# Side-chain substitutions in a nanobody against an IclR-ED domain-containing protein

## The starting interface

The starting design is a 121-residue nanobody (VHH) directed at an IclR-ED domain-containing protein from a Deltaproteobacteria bacterium. Every structure and every effect on binding described here is computed rather than measured.

Target sequence: MALIDDPTVVASLLTQMEAQLPISAQVTPEVRHMLRARKVLIPAHRRVQIEHVMYAGDEGGIVCGLAFPGSSREAVVISLTHLRIAAAHPLANAIREYQRTRVHKLSQSR

Starting nanobody sequence: QVQLVETGGGSVQAGDSLTLSCAASERISGTYLLGWYRQVPGKEREPVAALITIFGKTNYADSVEGRFTISRDNAKNTMYLRMSSLKPEDTAVYYCAAGKFDHYVSLYDYWGQGTQVTVSS

Predicted structure:
């Protein structure tokens, strides 16, 4: 059974993200479509806030609990690989490298 | 498929307490979201409480915060909504819901059939 994520990278990134929560992000168009199908509406230009992060094992990767602007209290948990972080954020490069590596590893067996 | 069954609804007076239960038909391991929603006839269903199990965090609607508590008992595959200081405005059909992680996202995909709560003034 091959590992997808490097445990040392994950532990370091989680510690850094937890220290900087909340983190502003955008969901990908694919996820926005899925959310809309469940009547959770996020306008394309609207940012969401990452309020919680945790590692959900190799299968789930780093997952994020979101807060949405407005009166809705919908709870959503989403993979970090489907969130886009502003390039100016201090963690942007570390997050992007994690995302690239995980997506690459997930694509290798199928 | 996970089946969810609510119990514990009923008629009470303003100021009373009630606890709703939601039993799952099978183990809900891998479920990231547990929650309660409510619906008044003619209005949209609204979220009441959420337990984001992977983070161990709870969210509550502003109208119920401080009065309602969501919890679960993993051994019994049951979640609960403890409602105190009930108001006539809390009158609604209450639904429990659960969401599994589906590759990228967890959303509420499984729903109970609902239990009526009526609060008289």

Residues are numbered sequentially along each chain, not by an antibody scheme. The nanobody's CDR2 lies against target strands around Met54 and Val63. Its CDR3 forms backbone hydrogen bonds with target Val77 and Ser79 and extends to the helix bearing Met34, Leu35 and Arg38, where binder Asp109 makes a salt bridge with the arginine. CDR1 touches target Ala75 and Val77, and framework Tyr37 hydrogen-bonds to target Glu74.

Each step makes one substitution in the nanobody and is compared with the reference, the best design up to that point.

## CDR2 and the target strand around His52

In step 1, Lys57→Tyr lowers predicted affinity. Lys57 rests against target His52, whereas the tyrosine variant cannot be placed reliably on the target. A rigid ring may be a poor replacement for a flexible chain that can adjust to the histidine.

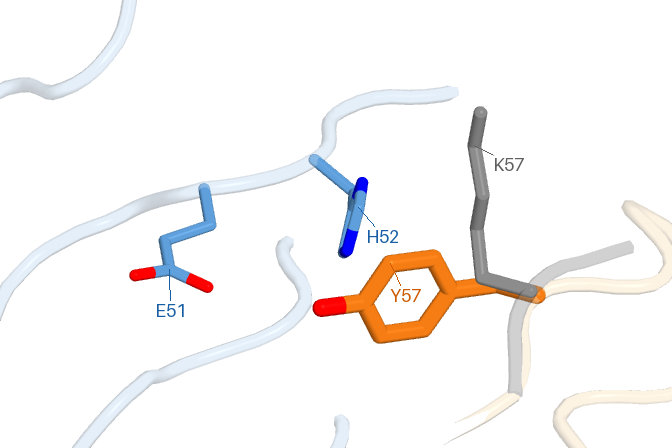
Lys57→Tyr, overlaid on the reference pose near target Glu51 and His52, with the old side chain gray, the new one orange and target residues blue. The close-ups each come from a single predicted structure, whose polar contacts are dashed; the text goes by what most predictions agree on, which may be fewer bonds.

Step 2, Phe55→Ile, is predicted to be very harmful. Phe55 covers a broad patch made of target His52, Val53, Met54, Val63, Cys64 and Gly65. With isoleucine, no dependable binding mode emerges. The shorter, branched side chain is still hydrophobic, but probably cannot cover the surface that a flat ring does.

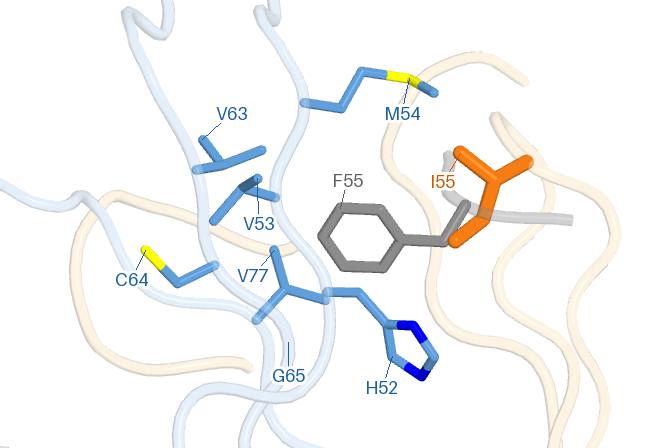
Phe55→Ile, overlaid on the reference pose beside target His52 to Met54, Val63 to Gly65 and Val77.

## CDR3 along the target strands

With Ser106→Asp in step 3, predicted affinity falls sharply. Ser106 pairs its backbone with that of target Val77, and the variant's position on the target is uncertain. Aspartate has the same backbone groups, so the difficulty may be fitting a larger, charged side chain where the two chains run close together.

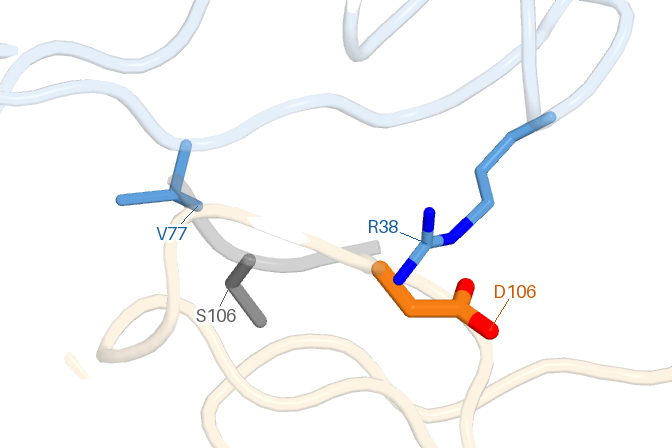
Ser106→Asp, overlaid on the reference pose near target Arg38 and Val77.

Phe101→Val, step 4, is expected to hurt. The phenylalanine leans on target Val63, while the valine variant has no well-defined placement. Valine may simply be too short to reach this nonpolar surface.

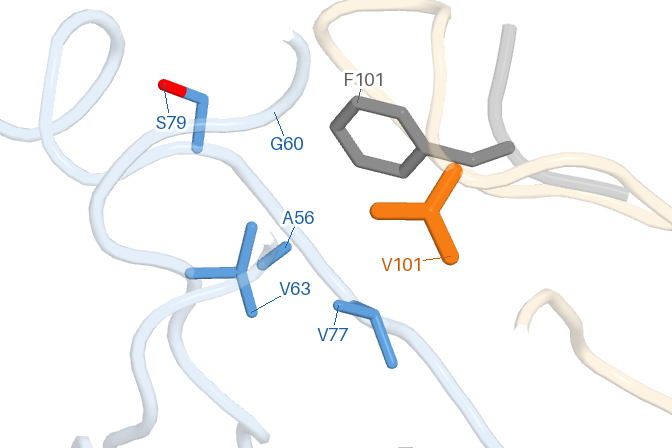
Phe101→Val with target Ala56, Gly60, Val63, Val77 and Ser79.

Step 5 tests Tyr104→Leu, and predicted affinity is essentially unchanged. Like tyrosine, leucine touches target His82 and makes a backbone hydrogen bond with Ser79. It also reaches target Val31 and Met34, and binder Tyr60 gains a backbone hydrogen bond to target Arg73. These additions bring no net predicted gain, but the aromatic ring appears dispensable.

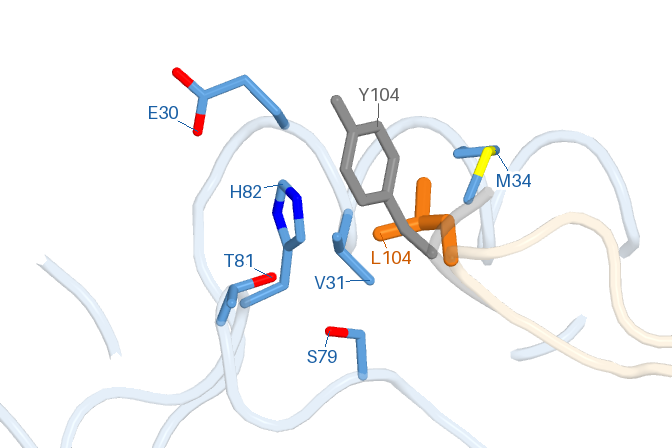
Tyr104→Leu among target Glu30, Val31, Met34, Ser79, Thr81 and His82.

Tyr104→Phe in step 6 is predicted to be harmless, though no improvement. The contacts with target Ser79 and His82 persist, and binder Phe55 now also touches target Val77. The tyrosine hydroxyl seems to add little, as would be expected if this position works mainly through its backbone. Tyr104 stays in the reference.

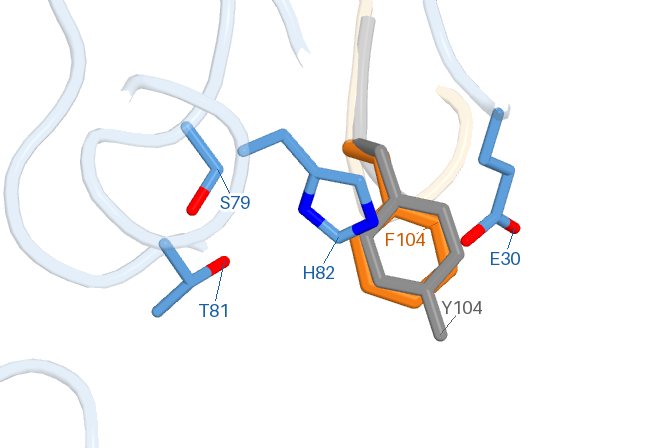
Tyr104→Phe next to target Glu30, Ser79, Thr81 and His82.

## CDR2 and CDR3 around target Val77

Step 7, Ile52→Val, leaves predicted affinity about level and is not kept. Binder Ile52 sits against target Ala75, whereas valine, one carbon smaller, only grazes Ala75 and Val77. The isoleucine contact therefore seems to contribute little.

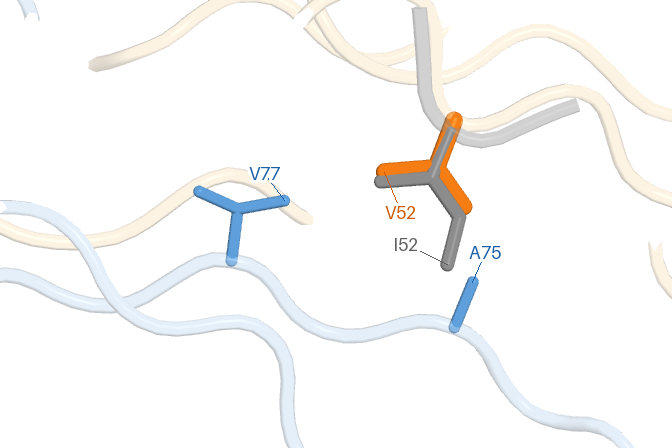
Ile52→Val facing target Ala75 and Val77.

Predicted affinity decreases with Ser106→Phe in step 8. Serine's backbone bond to target Val77 cannot be confirmed for phenylalanine, since the complex is no longer modelled with confidence. Both a charged and an aromatic replacement fare worse than serine, which suggests that room is limited, although aspartate's greater penalty shows that size is not the whole explanation.

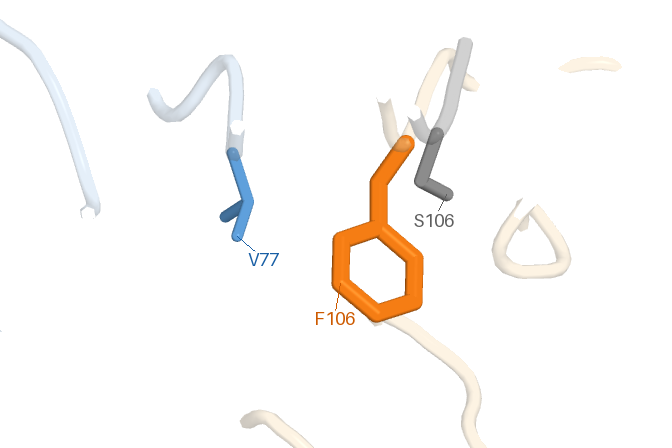
Ser106→Phe beside target Val77.

In step 9, Phe55→Leu causes a large drop in predicted affinity. The ring's footing across target His52 to Met54 and Val63 to Gly65 gives way to an uncertain binding mode. Leucine branches differently from isoleucine yet fares similarly, so this patch probably needs the breadth of an aromatic ring.

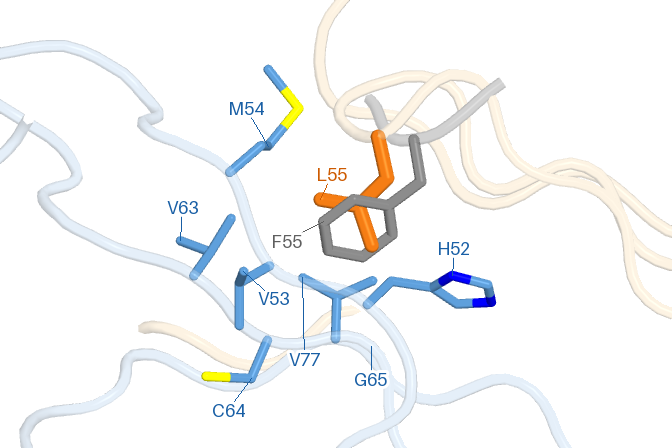
Phe55→Leu with target His52 to Met54, Val63 to Gly65 and Val77.

Ile54→Ser, step 10, is expected to hurt badly. Binder Ile54 makes a hydrophobic contact with target Met54, and the serine variant finds no reliable seat. A small polar side chain would leave the methionine less covered and might weaken support for neighbouring binder Phe55.

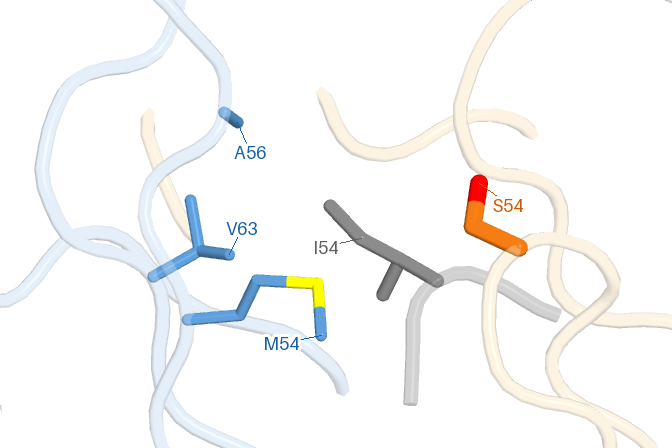
Ile54→Ser, overlaid on the reference pose near target Met54, Ala56 and Val63.

Step 11, Lys57→Gly, is predicted to be harmful. Glycine has no side chain to take over lysine's contact with target His52, and the variant's placement is doubtful. Together with the tyrosine result, this suggests that lysine's flexible length or its charge is useful, without distinguishing between them.

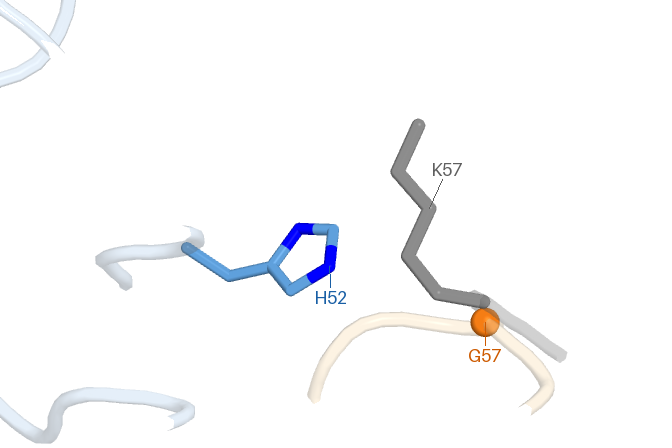
Lys57→Gly beside target His52.

With Ile52→Leu in step 12, predicted affinity rises sharply, and this variant becomes the reference. Leucine touches target Ala75 just as isoleucine does, and binder Phe55 extends to target Val77. That added contact also appears in step 6 without benefit, so the contacts alone do not explain the gain. Isoleucine and valine both branch next to the backbone, while leucine branches one carbon further out, which may let CDR2 settle more comfortably.

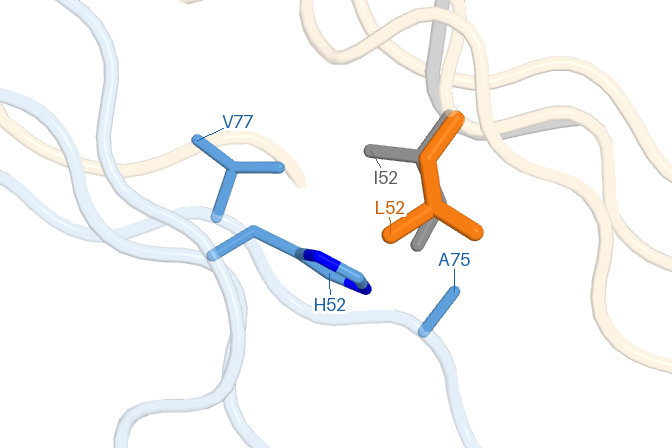
Ile52→Leu with target His52, Ala75 and Val77.

## CDR3 at the target helix and neighbouring strands

Step 13 introduces Leu107→Arg into the Leu52 reference, and predicted affinity falls steeply. Leu107 nestles against target Leu35, Val76 and Arg38, but the arginine variant has no trustworthy orientation. The substitution probably puts a positive charge into a largely nonpolar site, close to the like charge of target Arg38.

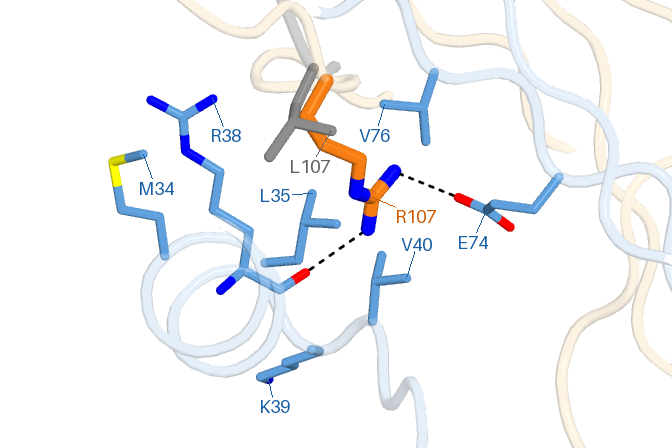
Leu107→Arg near target Met34, Leu35, Arg38, Lys39, Val40, Glu74 and Val76.

Val105→Ile in step 14 is predicted to be helpful, and is carried forward with Leu52 as the new reference. Valine contacts target Met34. Isoleucine keeps that contact and also reaches target Val76 and Ile78, so its extra carbon appears to fill a hydrophobic space between helix and strand.

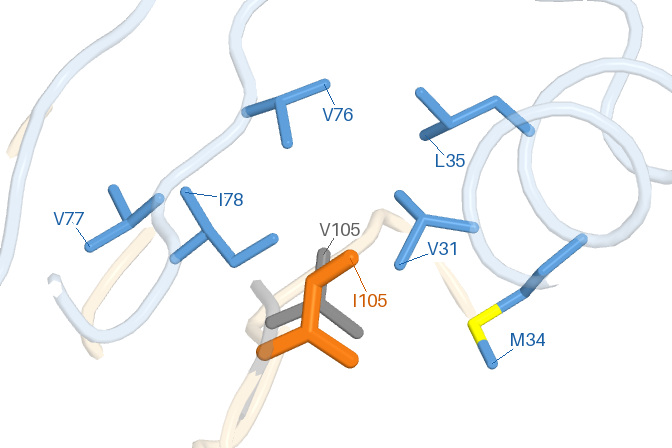
Val105→Ile among target Val31, Met34, Leu35 and Val76 to Ile78.

In step 15, Phe101→Pro strongly decreases predicted affinity. In the current reference, Phe101 lies against target Glu59, Gly60 and Val63, while proline makes no lasting contact with the target. Binder Leu33 and Ile54 lose target Val77, and binder Ile105 loses target Val76, although Ile54 picks up target Ala56 and Val63. Like valine, proline lacks the ring's reach, and its constrained backbone may also reshape CDR3.

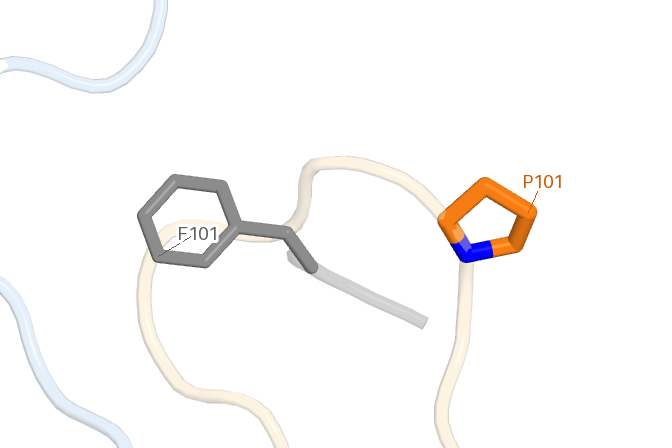
Phe101→Pro, with the reference binder overlaid on the variant's pose and no target residue close enough to be drawn.

Ile105→Phe, step 16, is expected to hurt considerably and is not retained. Phenylalanine keeps target Met34 and Ile78 but exchanges Val76 for Val31, while binder His103 gains a contact with target Glu59. The ring seems too bulky for the space that isoleucine fills. This site apparently has a best size, larger than valine and smaller than phenylalanine.

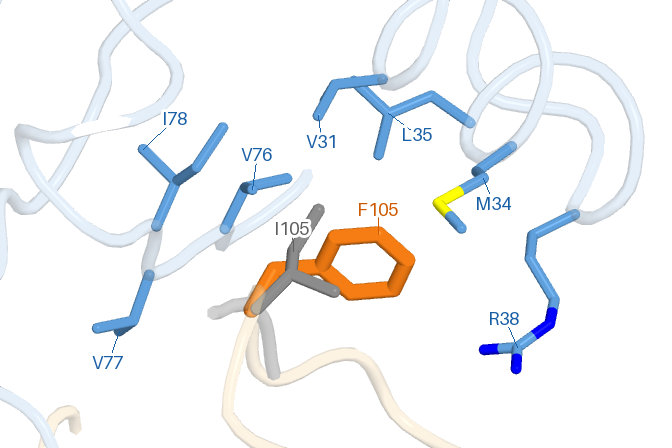
Ile105→Phe among target Val31, Met34, Leu35, Arg38 and Val76 to Ile78.

## The assembled interface

The best design overall is the step 14 variant, which carries Ile52→Leu and Val105→Ile. Its predicted affinity is far above that of the starting design, and its interface is modelled with confidence.

Final nanobody sequence: QVQLVETGGGSVQAGDSLTLSCAASERISGTYLLGWYRQVPGKEREPVAALLTIFGKTNYADSVEGRFTISRDNAKNTMYLRMSSLKPEDTAVYYCAAGKFDHYISLYDYWGQGTQVTVSS

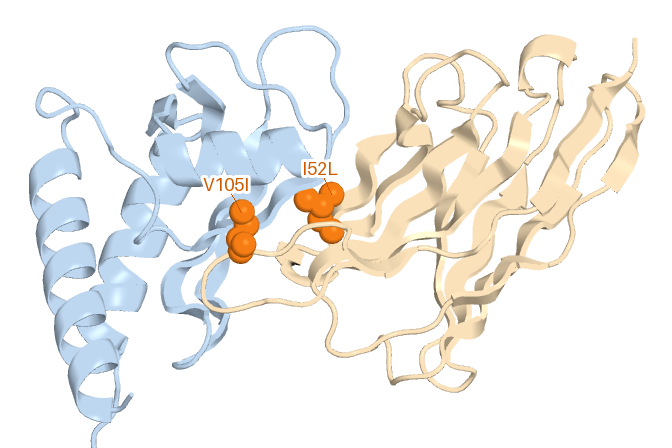
The whole final complex, with the target pale blue, the binder pale orange and the side chains that differ from the start shown as orange spheres.

## What the target asks of a binder

The predictions favor closely fitted hydrophobic side chains on either side of a backbone pairing with target Val77 and Ser79. In CDR2, they favor the aromatic Phe55 across the patch around target Met54 and Val63, with hydrophobic Ile54 beside it, Leu52 over target Ala75 and Lys57 against target His52.

In CDR3, they favor Phe101 reaching target Val63, Ile105 between target Met34, Val76 and Ile78, and Leu107 against target Leu35 and Val76. The small Ser106 is preferred at the backbone pairing, whereas position 104 accepts tyrosine, phenylalanine or leucine. Binder Asp109 with target Arg38 and binder Tyr37 with target Glu74 supply polar contacts in both the starting and final models, but their importance is untested.

The predictions argue against giving up the ring at binder position 55 or 101, placing a small polar residue at 54, and replacing Lys57 with tyrosine or glycine. They also disfavor an aromatic ring at 105, bulk or negative charge at 106, and positive charge at 107.